Target, a bacterial SCP2 domain-containing protein: MPKFPSKEWLDEAVRLTNADPECAIAGKGWKGDFGAVIEAEQGKLDKPFVIHVEPGDCDIKRARVLSDPDDLDELEPVYLARAPYSVWKQLLLGTLDPVEAVLKRRISMRGDLQPLIERMRYKGIADRVFAALKTEFPDGP

Starting binder, a nanobody (VHH): QLQLVESGGGLVQAGGSMRLSCAASRNVSNDIMGWHRQAPGKQRELVAKILSDYLLYADSVKGRFTISRDNTKNTVYLQMNSLKVEDTAVYYCAAELFRIGRDYWGQGTQVTVSS

Predicted starting complex, target first:
């Protein structure tokens, strides 16, 4: 079972996303790269985990783990999301609504809001990928 | 660059109603818009936010206040019903411009609820 967050978890999430039969629908019209920072949280995640994702034609062309949040800032991604580990966990488990998280400032988001809002409402691929990942969380279920 | 101008404040008796308006100097239909308030001696607190058709309210105002907007006028509203003395504060309009990561604030309008 891959640990969240890890390169193994990310690589498997990307593979499952790209293999999903609805990938072209979910990726239609998406432009621009995406950065995510999973911020460290005492007793749960010792160091930030930094992800950069490049879209391709209706799929993920490249996803990588960066060493430092500053490396991500230098890339100037079109979309950027930052939150503590526990917020990302709640989003993955479906116990926190993404729009609520943005409005309450539990996640810091930058980017064009309309494409993001439309994709936040669509959970089909994300739900299937997360179900298939059988994720291990460092701080337990 | 973005200017926000609040209006509609004033004196009202407890139990009364009041509507605040926030005029934006340009189109804000794709931004997070909201109202905050600051009572004397207290920190500024969130009252309500609107993003597209999603609404968020502070617990203290749920069921009494309604945030809305008219994108044709670049204007955001706060309808305040069943006003209490505790609602007395300076009310501030805010815009969170998501694309550039900046917050903009109006200068505020005083709401005073008398018993």

The site centred on a hydrophobic patch formed by the target's helical residues Val99, Val102, Leu103, Leu113 and Ile117. Beside it lay Arg105 in a loop, and a strand carrying Met109 and Arg110 that led into Gly111 and Asp112. Numbering is sequential along each chain and follows no antibody scheme.

The starting nanobody covered the patch with Ile32 from CDR1, Lys49, Leu51, Tyr54 and Leu56 from CDR2, and Phe98 from CDR3. Its Glu96 and Asp103 formed salt bridges with target Arg105. All structures and binding outcomes here were computed, not measured.

The first trial, L51Y in CDR2, ranked lower than the start, which remained the parent sequence (the best design so far). Leu51 had rested against target Leu103, Leu113 and Ile117. Tyrosine kept the latter two and hydrogen-bonded to the backbone of Gln114, but lost Leu103. The new polar contact apparently did not make up for a poorer fit in the patch.

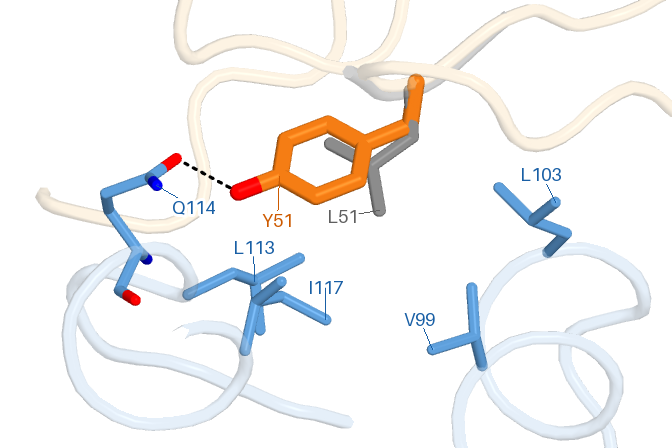
L51Y, with the old side chain in gray, the new one in orange, and target Val99, Leu103, Leu113, Gln114 and Ile117 in blue. Dashes in these pictures mark polar contacts in a single prediction; the text counts only contacts that most of the models share.

D53S, also in CDR2, was predicted to strengthen binding and was carried forward. Asp53 had only grazed target Arg121, serine made no consistent contact, and binder Leu51 slipped off target Leu103. These contacts do not explain the gain.

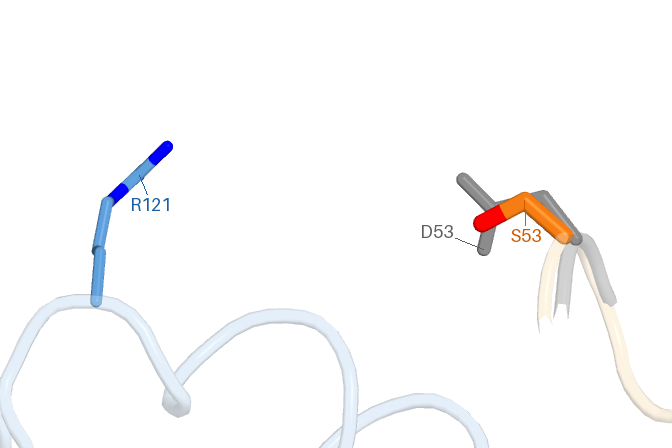
D53S beside target Arg121.

With G101S in CDR3, the ranking hardly moved, and the swap was not kept. Glycine had brushed target Arg110, and serine made similarly faint contact with Met109 and Arg110. A backbone hydrogen bond between binder Arg99 and target Gly111 disappeared at no evident net cost.

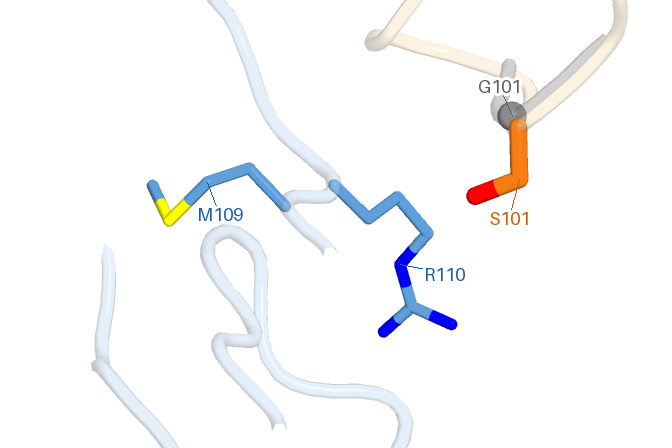
G101S near target Met109 and Arg110.

The next trial paired S52R with L56A and ranked far lower than the parent sequence. Ser52 had been at the fringe of target Ile117, while Leu56 had packed against Leu103 and Lys104. The variant could not be placed reliably on the target. Alanine may have removed useful packing, or arginine may have crowded a hydrophobic edge, but neither swap was tested alone.

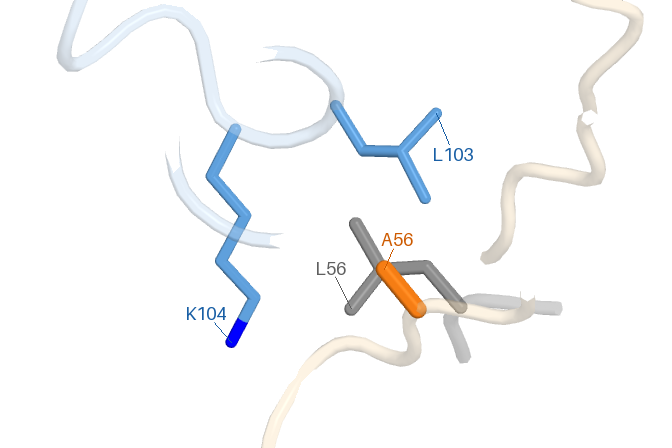
L56A with target Leu103 and Lys104.

K49W together with E96D was predicted to weaken binding greatly. Lys49 had lain against target Leu103 and hydrogen-bonded to its backbone, and Glu96 had both packed and paired with Arg105. No trustworthy binding mode emerged. A bulky indole and a shorter acid could each have disturbed these neighbouring contacts.

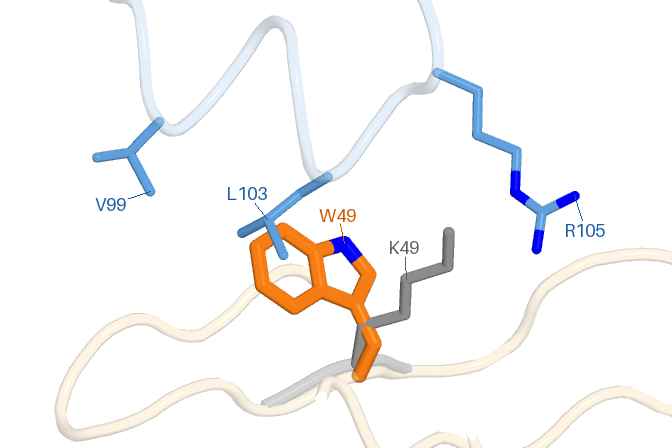
K49W overlaid on the earlier design's pose, with target Val99, Leu103 and Arg105.

R99T in CDR3 ranked about level with the parent sequence, so arginine stayed. Arg99's backbone hydrogen bond to target Gly111 gave way to threonine packing against Asp112. Meanwhile, binder Phe98 gained a backbone hydrogen bond to target Arg110, and binder Leu51 lost contact with target Leu113. The gains and losses may have cancelled.

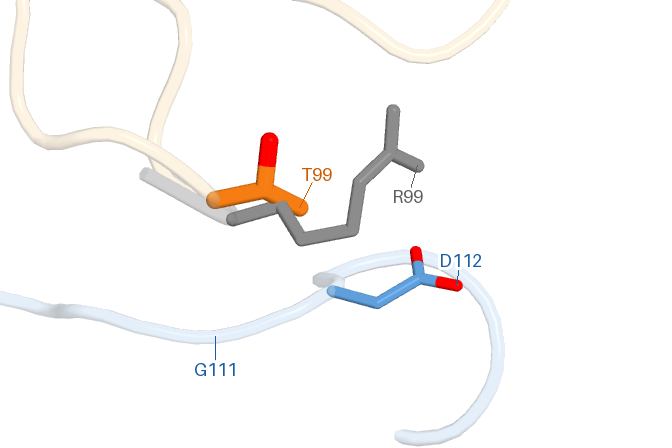
R99T next to target Gly111 and Asp112.

Combining Y54F with E96D gave a design that ranked far lower. Phenylalanine still touched target Val99, as tyrosine had. Aspartate kept the salt bridge to target Arg105 but lost the packing that the longer glutamate had supplied. Both trials containing E96D fell steeply, which casts suspicion on it, although the missing tyrosine hydroxyl could also have mattered here.

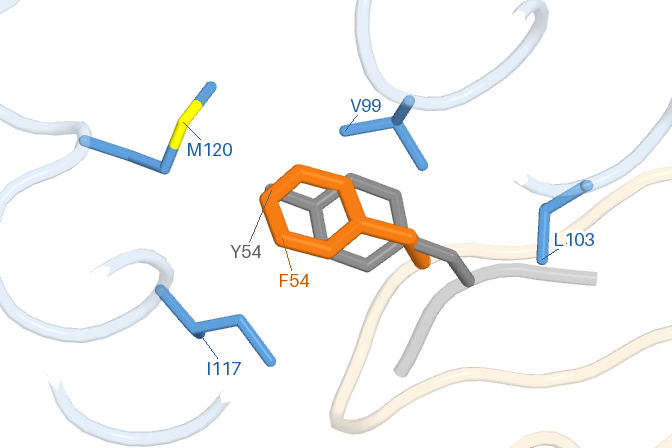
Y54F among target Val99, Leu103, Ile117 and Met120.

N30Y in CDR1 left predicted binding essentially unchanged and was set aside. Asparagine had only skimmed target Gln114 in this comparison, whereas the aromatic ring lay against it. Extra contact with that polar side chain seemed to be worth little by itself.

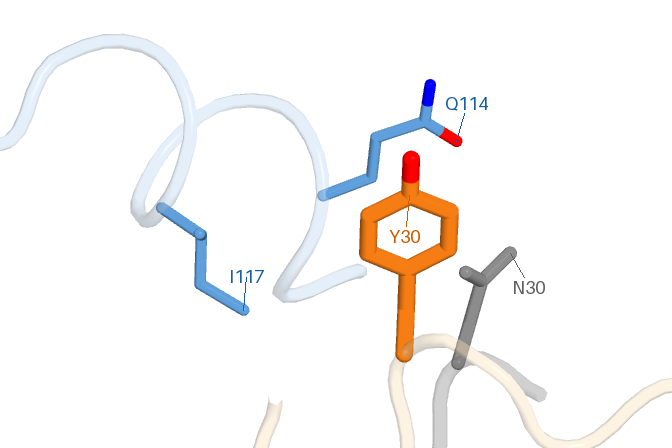
N30Y with target Gln114 and Ile117.

F98M in CDR3 ranked higher and entered the parent sequence. Phenylalanine had contacted target Val102, Met109 and Leu113. Methionine gave up Val102 but kept the other two, along with the backbone hydrogen bond to Gly111. A slimmer, flexible side chain may have fitted more easily beside that backbone pairing than a rigid ring did.

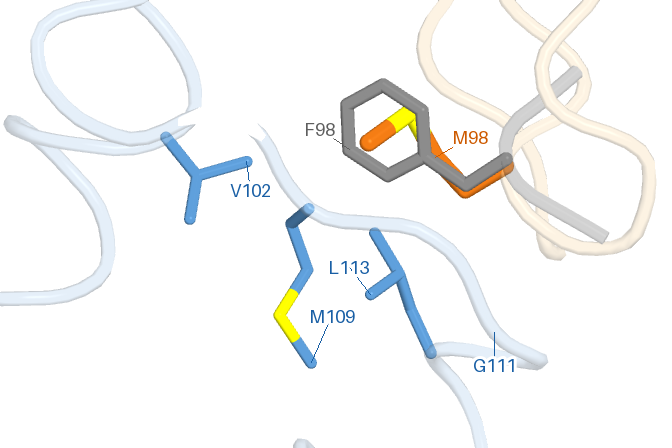
F98M with target Val102, Met109, Gly111 and Leu113.

N30R and M98N, made together, were predicted to strengthen binding, and both were carried forward. In the parent sequence's model, Asn30 now packed against target Gln114 and hydrogen-bonded to it. Arginine kept the packing and exchanged the hydrogen bond for a salt bridge with target Asp112. Asn98 replaced methionine's packing against target Met109 with a hydrogen bond to that residue's backbone, while holding on to Gly111 and Leu113. Either new polar contact could account for the gain.

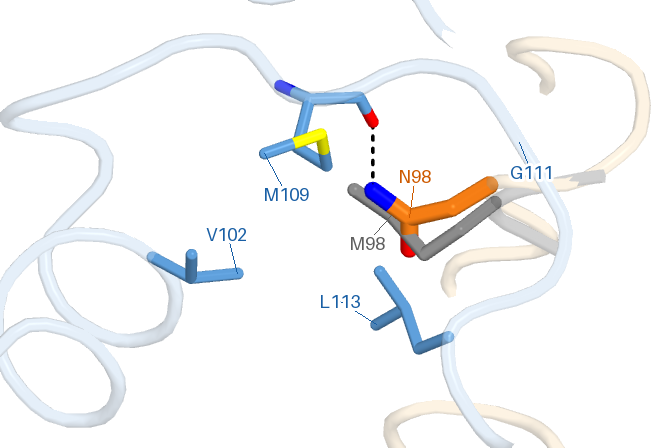
M98N with target Val102, Met109, Gly111 and Leu113.

G101E made no appreciable difference to the ranking and was dropped. Where glycine had scarcely reached target Arg110, glutamate packed against it and formed a salt bridge with target Arg82. The cost of desolvating and ordering the charged groups may have offset their attraction.

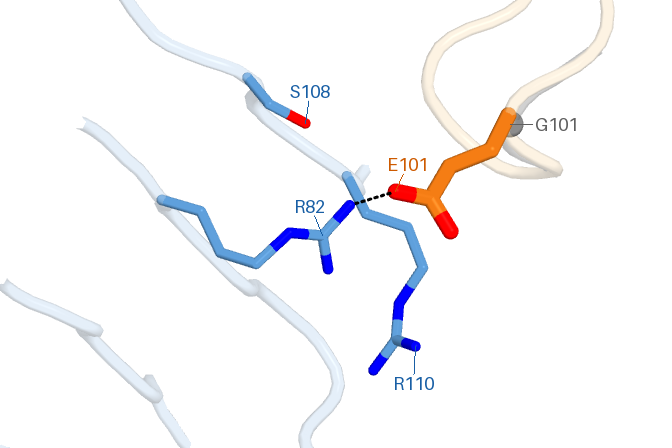
G101E near target Arg82, Ser108 and Arg110.

The CDR1 swap I32L ranked far lower than the parent sequence. Isoleucine had reached both Leu103 and Leu113 on the target, whereas leucine reached only Leu103. Since the two side chains are isomers, the result suggests that shape mattered here, and that moving a branch was enough to spoil the fit.

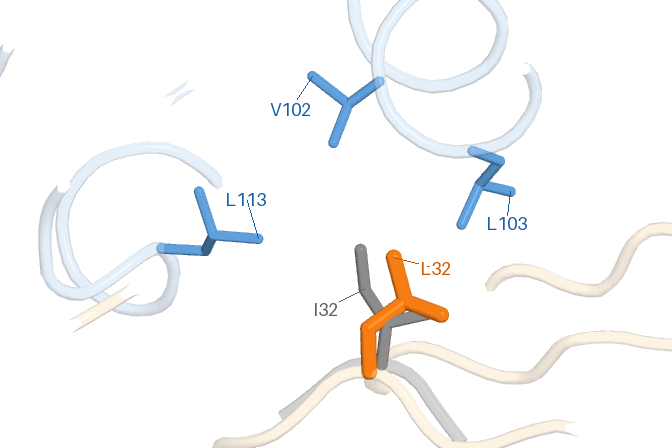
I32L against target Val102, Leu103 and Leu113.

K49N was predicted to weaken binding. Asparagine preserved the hydrogen bond to the backbone of target Leu103 and removed a positive charge near Arg105, but it lost lysine's packing against Leu103. Binder Leu51 also left Leu103, and binder Glu96 stopped packing against Arg105. Lysine's long aliphatic stem was probably worth more than relief from charge repulsion.

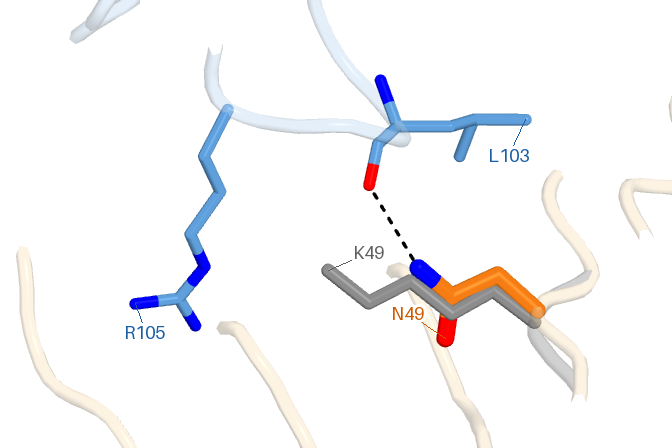
K49N beside target Leu103 and Arg105.

A trial of I32Y plus Y54H ranked far lower. Ile32 had covered target Leu103 and Leu113, and Tyr54 had covered Val99 and Ile117. The modelled complex was too uncertain for new contacts to be read. Tyrosine may have been too large for position 32, in keeping with its sensitivity to leucine, but histidine's share of the loss is unknown.

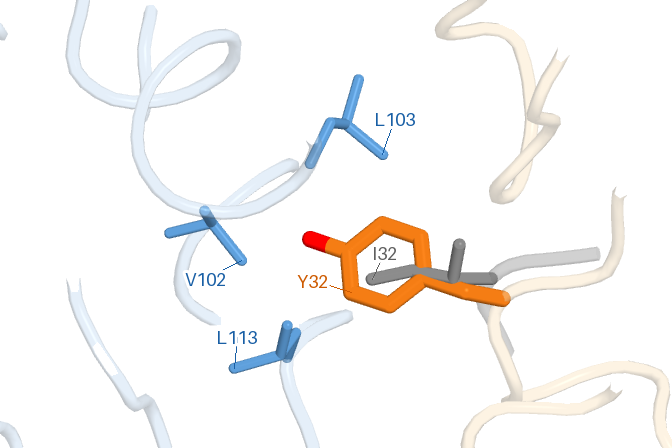
I32Y with target Val102, Leu103 and Leu113.

N98S ranked roughly the same as the parent sequence, and asparagine was retained. Serine kept the backbone pairing with target Gly111 and the contact with Leu113, and traded the hydrogen bond to Met109 for another to the Gly111 backbone. Either small polar residue seemed able to find a main-chain partner here.

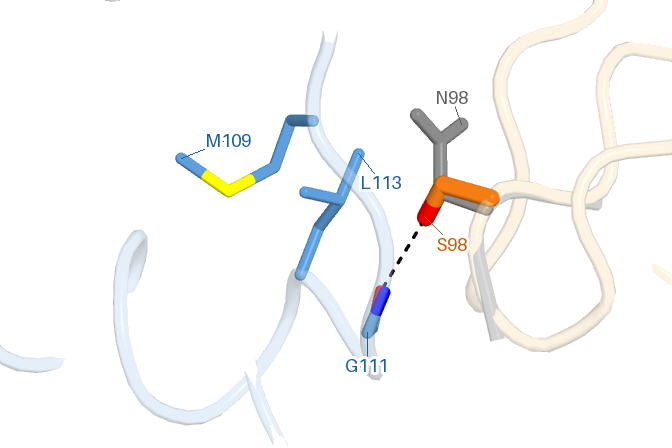
N98S with target Met109, Gly111 and Leu113.

Predicted binding weakened with Y54K. Tyrosine had spanned target Val99 and Ile117, but lysine touched only Val99. Binder Ser52 picked up contact with Ile117, while binder Glu96 lost its packing against target Arg105. A broad ring probably suited this hydrophobic surface better than a flexible, charged chain.

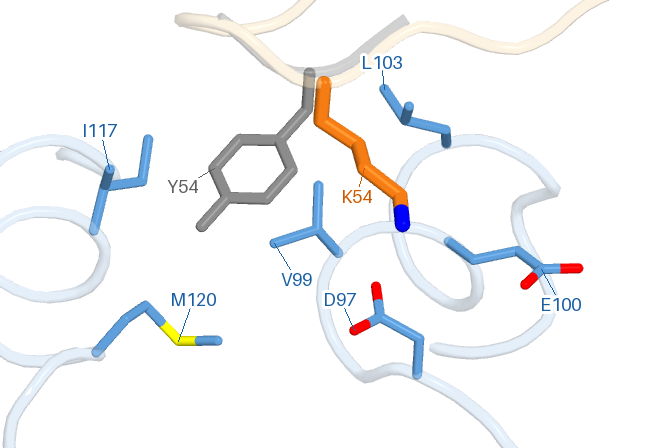
Y54K amid target residues including Val99, Leu103, Ile117 and Met120.

G101Q came out about even with the parent sequence and was not adopted. Glutamine turned glycine's glancing contact with target Arg110 into packing and added a hydrogen bond to Ser108. As with serine and glutamate, a side chain here brought no predicted benefit.

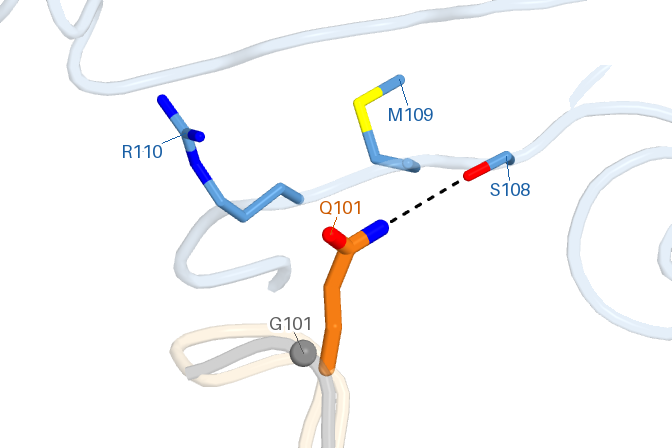
G101Q alongside target Ser108, Met109 and Arg110.

The best design overall carried N30R, D53S and F98N, the last reached by way of methionine. It ranked far higher than the start, and its interface was predicted with confidence.

Final sequence: QLQLVESGGGLVQAGGSMRLSCAASRNVSRDIMGWHRQAPGKQRELVAKILSSYLLYADSVKGRFTISRDNTKNTVYLQMNSLKVEDTAVYYCAAELNRIGRDYWGQGTQVTVSS

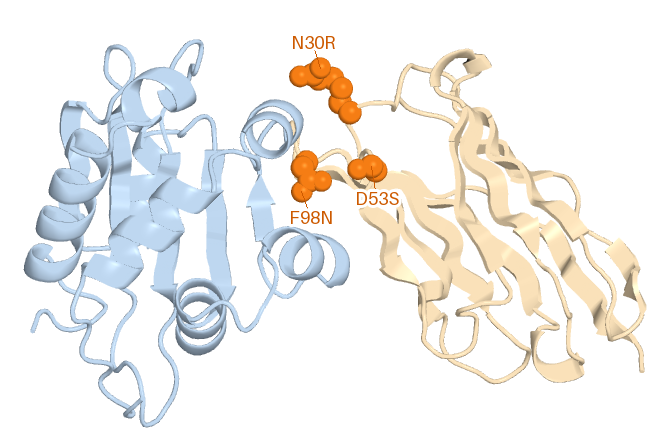
The final complex, with the target in pale blue, the binder in pale orange, and side chains that differ from the start as orange spheres.

Against this target, the predictions favored closely fitted hydrophobic cover of the helical patch. On the binder, that meant isoleucine at 32 for target Leu103 and Leu113, leucine at 51 for those residues and Ile117, and tyrosine at 54 for Val99 and Ile117. Binder Lys49 supplied both packing and a hydrogen bond to the Leu103 backbone, despite the nearby positive charge. Binder Leu56 and Glu96 also looked worth keeping, though they were changed only in paired swaps. Glu96 and the untested binder Asp103 provided the acidic partners for target Arg105.

At the polar edge, the predictions favored a design with a small hydrogen-bonding residue at binder position 98, asparagine or serine, paired with the backbone of target Gly111, together with arginine at 30 facing target Asp112. Serine was preferred to aspartate at 53, for no clear structural reason. Extra contacts from position 101 earned nothing. The changes to avoid were those that reshaped or shortened the side chains over target Leu103 and Leu113, or replaced the ring at binder position 54 with lysine.